The target is a type II toxin-antitoxin system RelE/ParE family toxin from Flavobacterium.

Target sequence: MIYKIEWTFRAEISFFEEAQFILQKWNIYEVNKFESLVENELKRLSIHPMIGNFKVDNIYSLSISEQTTLFYKINKDLSLIELLLFWNNLRNPDDLIKLL

Starting nanobody, numbered sequentially along the chain: QVQLQESGGGSVQAGGSLRLSCVASGSTDSIYRVDWYRQAPGKQRELVAGIRRFGFILYGDFVKGRFTISRDNAKNTVYLQMDSLKPEDTAVYYCAASKGLSLDSDDGYWGHGTQVTVSS

Structure prediction before any mutation:
């Protein structure tokens, strides 16, 4: 069964913020690699929604890279994955609690 | 089902300018990214510039402010304004688009290319 991927507004903004961080720190080629990596991981997730680490209330985390963690929610009844946040692992973890 | 047609290539002297156009047709409403690539003979294709959904713009380091990417949504057209052209900018320039996050997926589309030649 393949789950549908839906992006929340916060997931879109945080993805853009991660891309901007990568562009400022490195270059356009590293942004392109990040986009490919996320795309591949979302395809894997759509087939295997339970590959992440369970947190609470059907919220899971999946390490995209050493730098980026994806938080997402599973709705099994709708075969739906809702992307919640692309988190920069270098940020203060106290900020993470406020965004979830 | 996206078709891309490049235009605006040609020959110019060093220091000159060209404006490339990429017109998209077909199922264009879900395009996430449009990029310009270039390939000189004997070299690998390299990413010149890109524009993402919401207008997020990226340039390759070699551009150094000389090129500007822009989009006209009413015409489904992405432009590459190339100023201060150098002989090393000589290449075939390709427009590429994707409905997904990457061009490597089945949702990636490529134009046929337009030649840019810059003389000393």
């Amino acid at each position: 069964m393949i789950y549908k991927i839906e992006w929340t507004f916060r997931a879109e903004i945080s993805f853009f913020e991660e891309a901007q961080f990568i562009l400022q720190k490195w270059n356009i080629y590293e942004v392109n690699k990040f986009e490919s990596l996320v795309e591949n991981e979302l395809k894997r997730l759509s087939i295997h929604p339970m590959i992440g680490n369970f947190k609470v209330d059907n919220i899971y985390s999946l390490s995209i890279s050493e730098q980026t963690t994806l938080f997402y929610k599973i709705n099994k009844d709708l075969s739906l994955i809702e992307l919640l946040l692309f988190w920069n692992n270098l940020r203060n973890p106290d900020d993470l609690i406020k965004l979830l | 089902q996206v078709q891309l047609q490049e235009s605006g290539g040609g020959s110019v002297q060093a220091g000159g300018s060209l404006r490339l156009s990429c017109v998209a047709s077909g199922s264009t409403d879900s395009i996430y990214r449009v990029d310009w690539y270039r390939q000189a003979p004997g070299k690998q294709r390299e990413l010149v510039a890109g524009i993402r959904r919401f207008g997020f713009i990226l340039y390759g380091d070699f551009v150094k402010g000389r090129f500007t990417i822009s989009r006209d949504n009413a015409k489904n057209t992405v432009y590459l304004q190339m100023d201060s052209l150098k002989p090393e900018d000589t290449a075939v320039y390709y427009c590429a688009a994707s409905k997904g996050l990457s061009l490597d997926s089945d949702d990636g589309y490529w134009g046929h290319g337009t030649q840019v030649t810059v003389s000393s």

All structures and effects on binding described here are computed predictions, not measurements.

Problem. In the nanobody, CDR1's Y32 hydrogen-bonds to target E35, while in CDR2, F54 grazes target E12 and L58 rests against target L23, I28 and V31. Classify Y32F+F54L+L58T as predicted to be affinity-enhancing, affinity-reducing or neutral relative to the start.

Solution. Affinity-enhancing, by prediction, so it becomes the running best. F32 trades the hydrogen bond for contact with target F16, L54 settles against target E12 and F16, and T58 keeps target L23 and I28. Binder R52 adds a hydrogen bond to target N32. Better nonpolar cover of F16 may explain the gain.

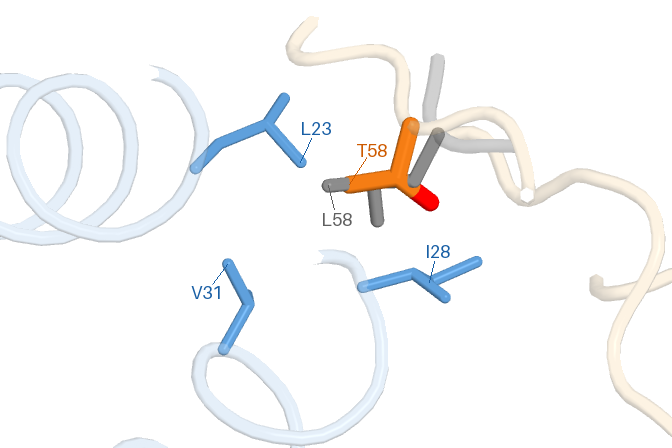
L58T beside target L23, I28 and V31, with the old side chain gray, the new one orange and target residues blue. In every panel, a dashed line is a polar contact in that particular model; a bond that most other predictions lack is treated as absent in the text.

Problem. In CDR2, R53 forms a salt bridge with target E12, L54 meets target E12 and F16, and F56 covers target F16, A19, Q20, L23 and V31. CDR3's S102 hydrogen-bonds to target S36. Would R53H+L54F+F56L+S102G be expected to bind better or worse than the running best?

Solution. Far worse, with no reliable pose predicted. Histidine is shorter than arginine and mostly uncharged, so losing the salt bridge is one plausible cause.

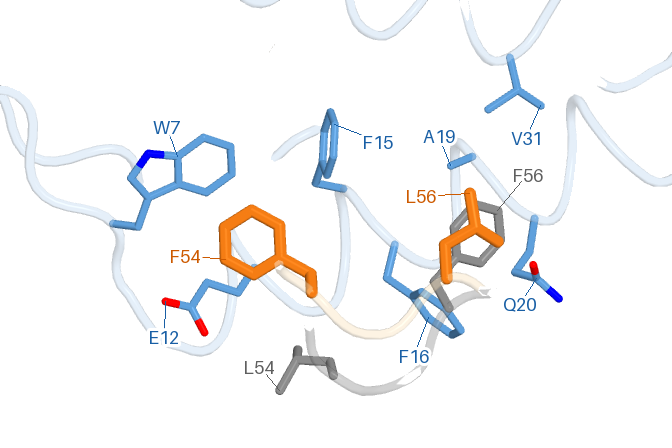
F56L and L54F near target E12, F16, A19 and Q20.

Problem. Binder L54 touches target E12 and F16, CDR2's Y59 brushes target I28, and CDR3's L101 nestles among target W7, F15, E35, V38 and E39. Does L54H+Y59F+L101F outperform the running best in predicted binding?

Solution. No, it underperforms badly and cannot be placed with confidence. A polar ring at 54 or a bulkier side chain at 101 may fit poorly.

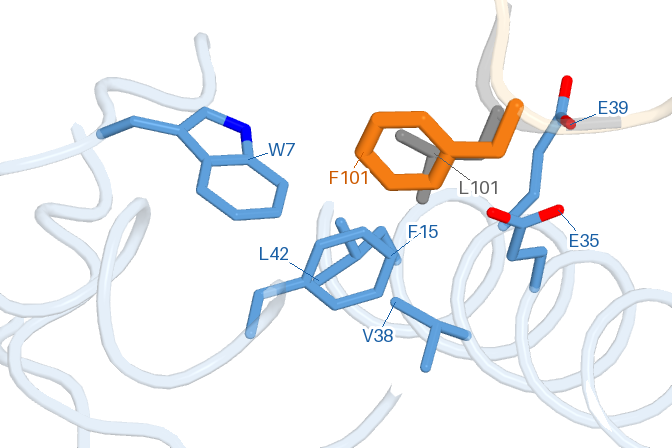
L101F among target W7, F15, V38 and E39.

Problem. Binder F32 touches target F16, and its neighbor R33 hydrogen-bonds to target N32 and pairs with target E35. CDR2's I57 and CDR3's G100 skim target L23 and E39, respectively. Classify the predicted effect of F32Y+R33S+I57W+G100A on affinity.

Solution. Strongly affinity-reducing, with no dependable pose. Serine has neither arginine's reach nor its charge, making R33S a likely contributor.

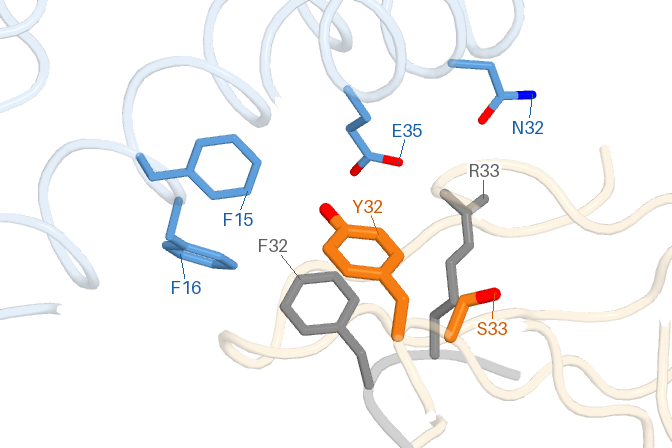
F32Y and R33S near target F16, N32 and E35.

Problem. CDR1's V34 has no steady target contact, while binder I57 and Y59 only graze target L23 and I28. Would V34T+I57K+Y59V be predicted to bind better or worse?

Solution. Better, and all three mutations are carried forward. T34 stays off the target, and K57 and V59 graze the same residues as before, so the contacts do not explain the gain.

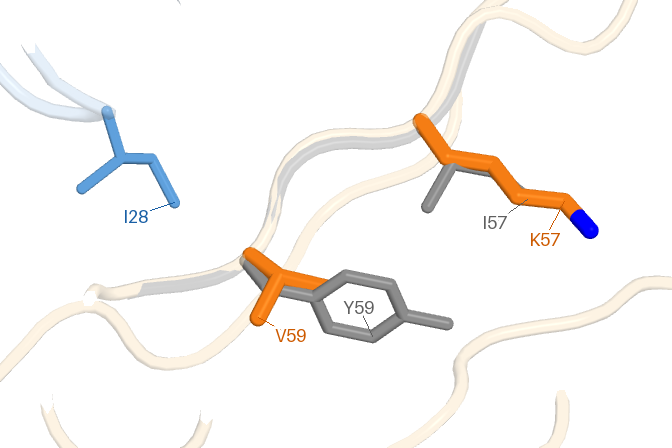
Y59V and I57K, with target I28.

Problem. Binder F32 meets target F16, T58 lies against target L23 and I28, and CDR3's K99 makes no lasting contact. Does F32Y+T58E+K99H outperform the running best in modelled binding?

Solution. No, it falls far short. Y32 touches target F15 and hydrogen-bonds to target E35, and H99 stays clear, but E58 keeps only target I28. Binder L47, R52 and L54 lose their packing against target Y29, F16 and E12, respectively. A carboxylate probably suits the nonpolar patch beside position 58 poorly.

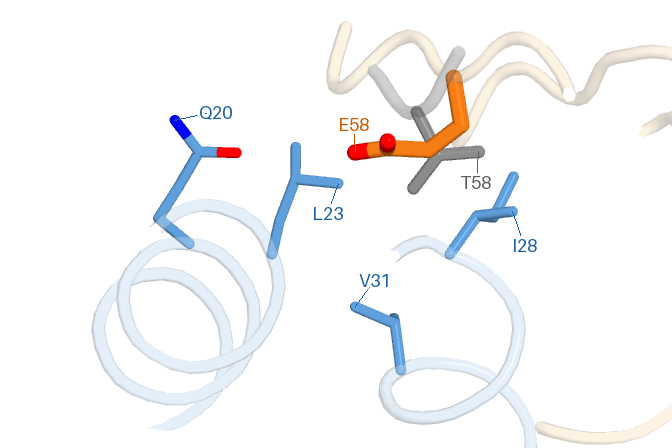
T58E beside target L23, I28 and V31.

Problem. Binder F32 touches target F16, whereas D29 and S30 in CDR1 and G55 in CDR2 have no steady contacts. Is D29S+S30N+F32Y+G55D predicted to be affinity-enhancing, affinity-reducing or neutral?

Solution. Affinity-enhancing, and it becomes the running best. Y32 keeps target F16 while hydrogen-bonding to target E35, and binder R53 gains contact with F16. Tyrosine's ring and hydroxyl suit this mixed surface, though the other mutations may help without touching the target.

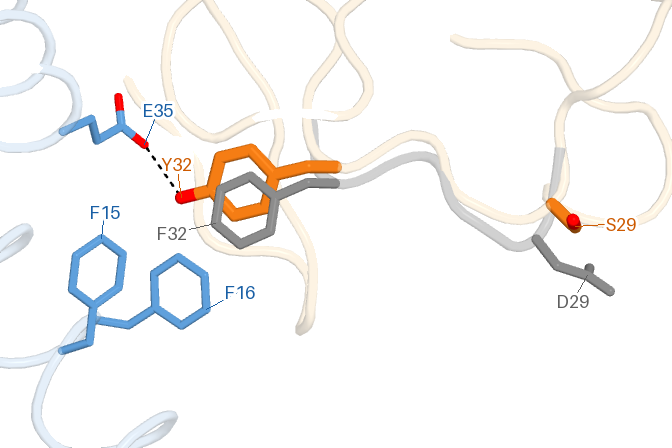
F32Y and D29S, with target F15, F16 and E35.

Problem. Binder Y32 and CDR2's R52 both touch target F16 and engage target E35, by a hydrogen bond and a salt bridge respectively. CDR3's S105 skims target E39. Would Y32F+R52K+S105P be expected to bind better or worse?

Solution. Far worse, and no convincing pose emerges. Phenylalanine has already served at 32, so suspicion falls on lysine, which lacks arginine's flat, multi-donor tip, or on proline constraining CDR3.

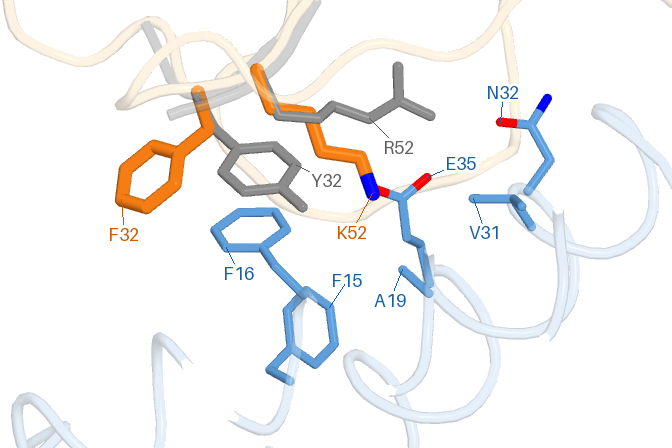
Y32F and R52K laid onto the earlier pose, near target F16 and E35.

Problem. Binder V59 brushes target L23 and I28, S102 hydrogen-bonds to target S36, and S105 grazes target E39. Does V59P+S102Q+S105H outperform the running best in predicted binding?

Solution. No, it underperforms, even though Q102 hydrogen-bonds to target S36, E39 and N40. H105 loses touch, and P59 brushes only target I28. Binder T58 leaves target L23, and framework L47 loses its backbone hydrogen bond to target Y29. Proline may disturb that side of the interface enough to outweigh the new bonds.

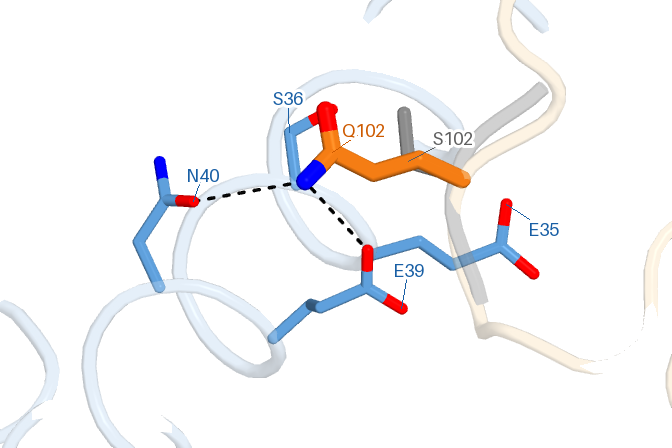
S102Q beside target S36, E39 and N40.

Problem. Binder R53 pairs with target E12 and touches target F16, F56 covers target F16, A19 and Q20, and V59 skims target L23 and I28. Classify the predicted effect of R53Y+F56L+V59L on affinity.

Solution. Strongly affinity-reducing. Y53 keeps target F16 but cannot form the salt bridge, L56 holds only target A19 and Q20, and L59 skims I28. Binder R52 also loses target F16, and L54 loses target E12. Removing the charge at 53 may loosen much of CDR2.

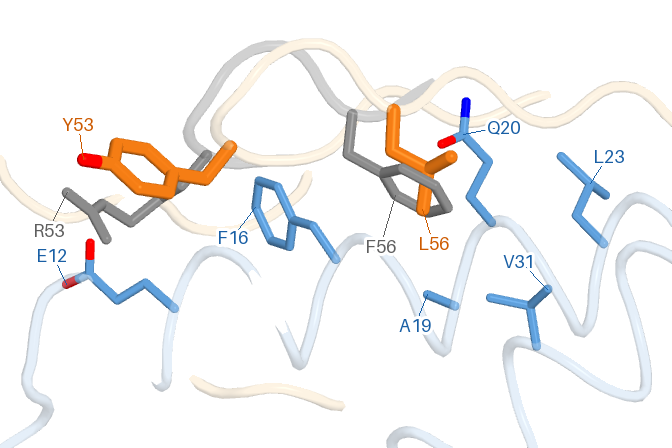
F56L and R53Y near target E12, F16, A19 and Q20.

Problem. Binder Y32 engages target F16 and E35, F56 covers target F16, A19 and Q20, and T58 meets target L23 and I28. Would Y32F+F56L+T58M be predicted to bind better or worse?

Solution. Neither; it is about the same, and the running best stays. F32 gives up the hydrogen bond but touches target F15 and F16, L56 keeps the old partners, and M58 adds target V31. Since leucine can serve at 56, this strengthens the suspicion that replacing R53 hurt the earlier F56L variants.

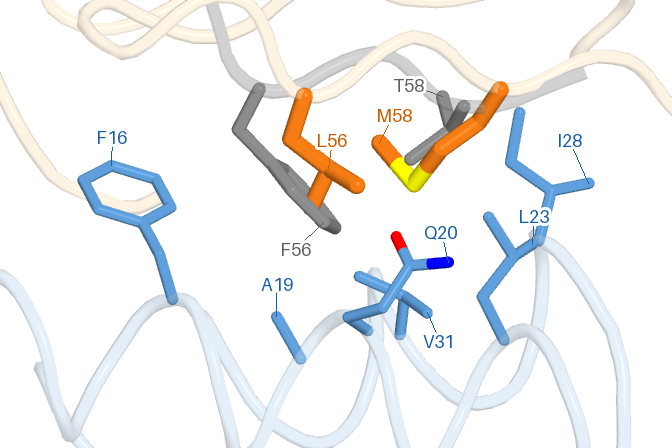
F56L and T58M against target F16, A19, Q20, L23, I28 and V31.

Problem. Binder R33 engages target N32 and E35, F56 covers target F16, A19 and Q20, and L101 sits among target F15, E35, V38 and E39. Does R33L+F56W+L101R outperform the running best in computed binding?

Solution. No, it underperforms by a wide margin. W56 adds a hydrogen bond to target Q20, and R101 forms a salt bridge with target E12 but leaves target E35 and V38. L33 has no steady contact, and binder Y32 loses its hydrogen bond. The new bonds apparently cannot offset a weaker hold on E35.

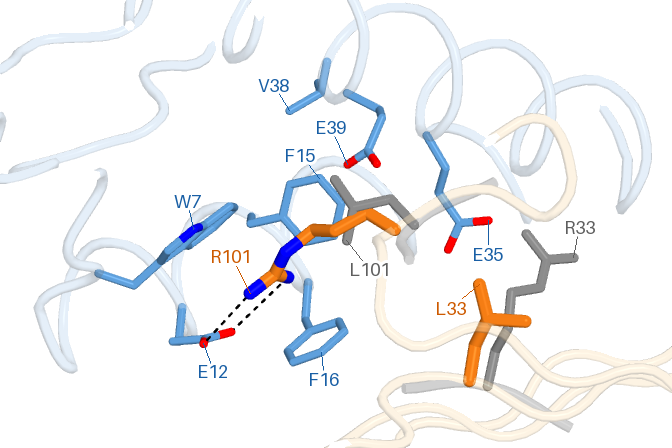
L101R and R33L near target E12, F15, E35 and V38.

Problem. Binder T34 is off the interface, L54 meets target E12 and F16, T58 meets target L23 and I28, and L101 occupies the site by target F15 and V38. Classify the predicted effect of T34V+L54T+T58L+L101F on affinity.

Solution. Affinity-reducing. F101 keeps leucine's contacts and adds target W7, so a ring can fit there. V34 stays clear, T54 loses target E12, and L58 exchanges target L23 for V31. Binder L47 leaves target Y29 and R53 leaves target F16, suggesting that the CDR2 side sits less snugly.

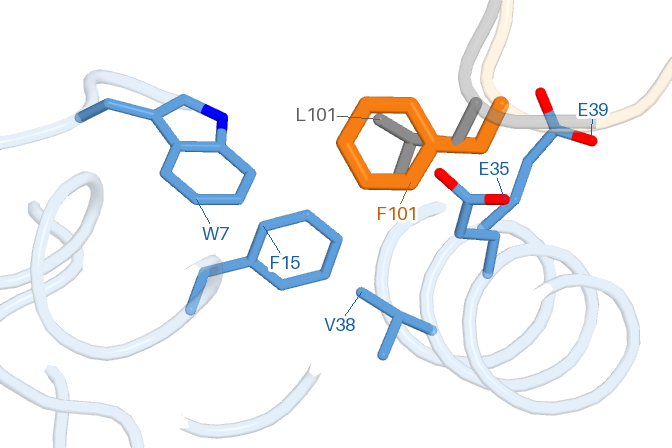
L101F among target W7, F15, E35, V38 and E39.

Problem. Binder Y32 and F56 both lean on target F16, L101 lies by target F15 and V38, and S105 brushes target E39. Would Y32S+F56I+L101N+S105Y be expected to bind better or worse?

Solution. Far worse, with no trustworthy placement. Small polar residues at 32 and 101 probably leave the target's phenylalanines poorly covered.

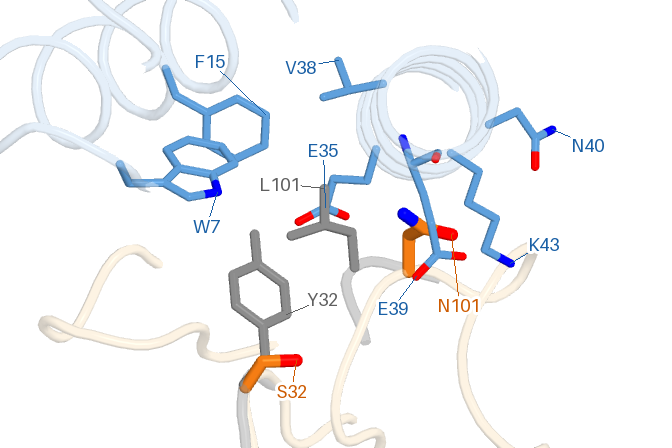
L101N and Y32S laid onto the earlier pose, near target F15, E35 and V38.

Problem. Binder R53 engages target E12 and F16, S102 hydrogen-bonds to target S36, and S105 grazes target E39. Does R53T+S102Y+S105R outperform the running best in predicted binding?

Solution. No, it does far worse. T53 and Y102 both hydrogen-bond to target E12, and R105 finds no steady partner. Binder L103 now reaches target I5 and L42, while R33 loses its bond to target N32 and L101 leaves target E35. CDR3 seems displaced, perhaps by tyrosine's bulk, and the salt bridge at 53 is gone.

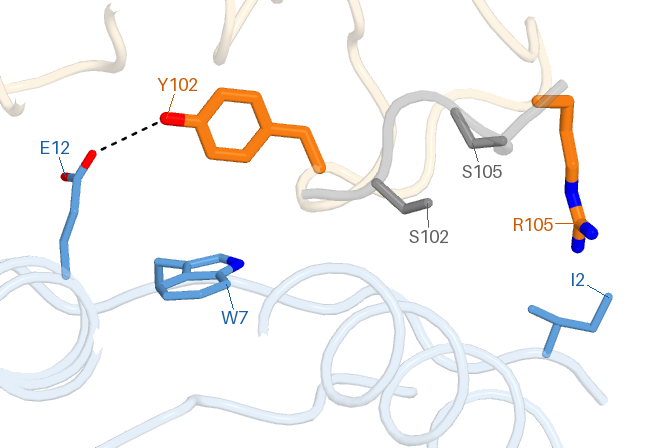
S102Y and S105R near target I2, W7 and E12, with the old binder laid onto the new pose.

Problem. Binder R33 engages target N32 and E35, L54 touches target E12 and F16, and L101 lies among target F15, E35, V38 and E39. Classify the predicted effect of R33F+L54V+L101E on affinity.

Solution. Strongly affinity-reducing, and the pose is unresolved. Removing a positive charge and adding a negative one beside the target's glutamates is probably unfavorable.

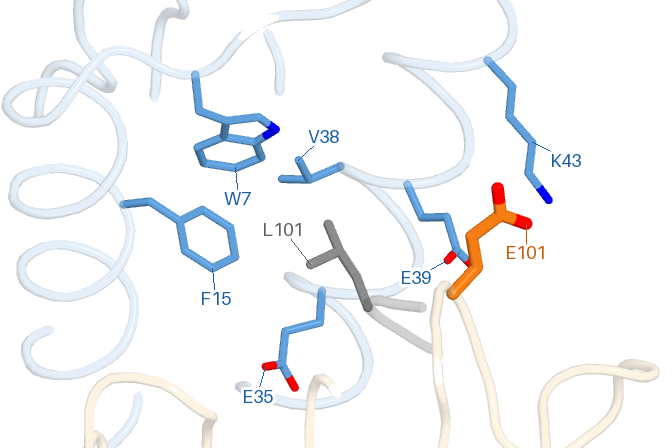
L101E laid onto the earlier pose, among target F15, E35, V38 and E39.

Problem. Binder Y32 and F56 flank target F16, G100 skims target E39, and L101 sits by target F15 and V38. Would Y32W+F56M+G100D+L101I be predicted to bind better or worse?

Solution. Far worse, and in a different pose. W32 touches target F15 and F16, M56 moves to target W7, E12 and F15, D100 grazes target F16, and I101 moves to target E12, I13 and F16. Altered side-chain shapes, or repulsion between D100 and target E39, may disfavor the original arrangement.

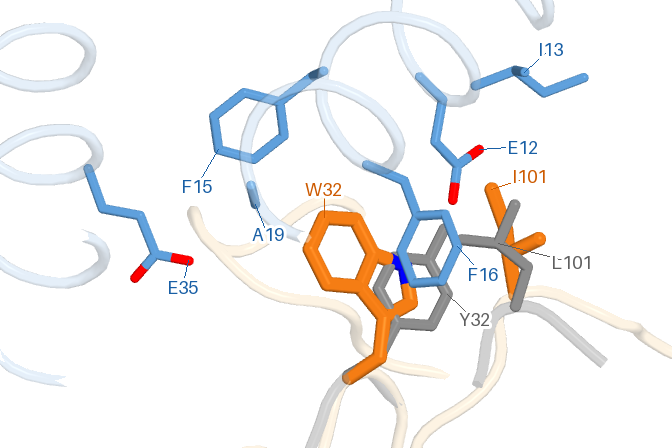
L101I and Y32W near target E12, I13, F15 and F16, with the old binder laid onto the new pose.

Problem. Binder L54 meets target E12 and F16, F56 covers target F16, A19 and Q20, and S102 bonds to target S36. Does L54D+F56I+S102E outperform the running best in modelled binding?

Solution. No, it trails far behind, without a credible pose. The new carboxylates would lie near target E12 and E39, so repulsion is a reasonable explanation.

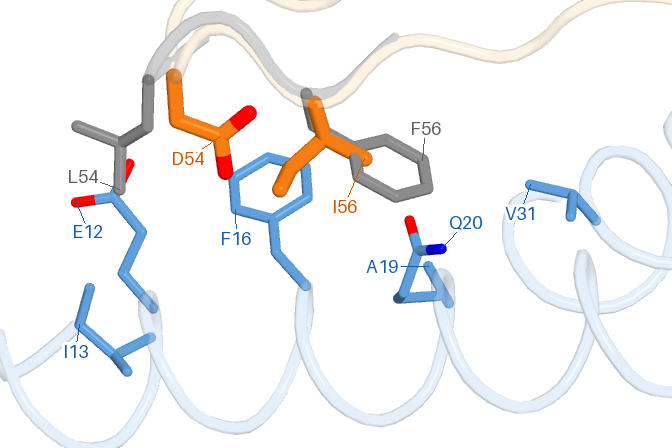
F56I and L54D laid onto the earlier pose, near target E12, F16 and A19.

Problem. Binder Y32, R53 and F56 all touch target F16, with Y32 also bonding to target E35 and R53 to target E12. Classify the predicted effect of Y32K+R53Y+F56R on affinity.

Solution. Strongly affinity-reducing, with no well-defined pose. Positive charge seems to help only when well placed: here it replaces the rings around target F16 and disappears from the position facing target E12.

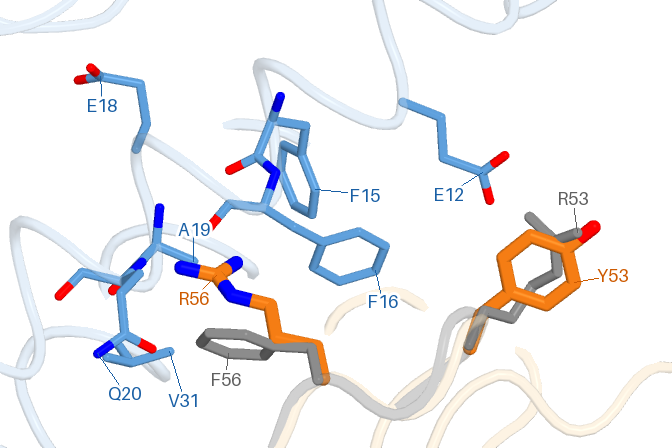
F56R and R53Y laid onto the earlier pose, near target E12, F16 and Q20.

The best design overall carries D29S+S30N+V34T+F54L+G55D+I57K+L58T+Y59V, with Y32 restored. It is predicted to bind far better than the start, and its interface is modelled with confidence.

Final sequence: QVQLQESGGGSVQAGGSLRLSCVASGSTSNIYRTDWYRQAPGKQRELVAGIRRLDFKTVGDFVKGRFTISRDNAKNTVYLQMDSLKPEDTAVYYCAASKGLSLDSDDGYWGHGTQVTVSS

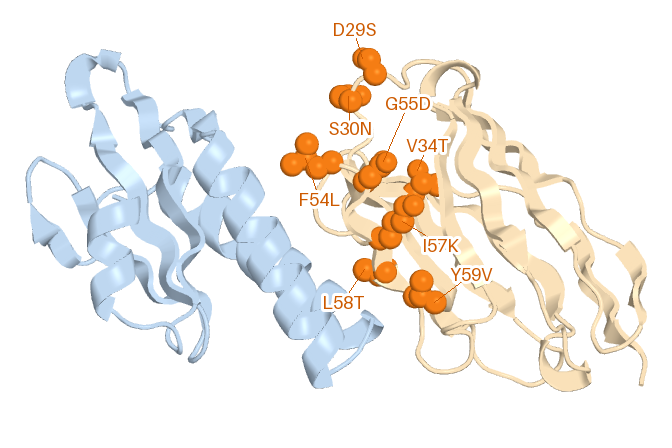
The final complex, with the target pale blue, the binder pale orange and side chains that differ from the start as orange spheres.

The predictions favor a binder that covers this target's nonpolar helical surface and pairs with the glutamates around it. Because mutations always come in groups, each position's preference is an inference. Arginines at binder positions 33 and 52 serve target E35, and R53 serves target E12. Around target F16, the favored residues are tyrosine or phenylalanine at 32, leucine at 54, and phenylalanine or perhaps leucine at 56. L101 covers target F15 and V38, with a small S102 bonding to target S36. Uncharged threonine or methionine at 58 and framework L47 attend to the patch around target L23, I28 and Y29.

The predictions argue against replacing those arginines, putting acidic residues at 54, 58 or 100 to 102, and substituting polar side chains for the nonpolar cover at 32, 56 and 101. Extra hydrogen bonds do not appear to pay when established contacts are lost along the way.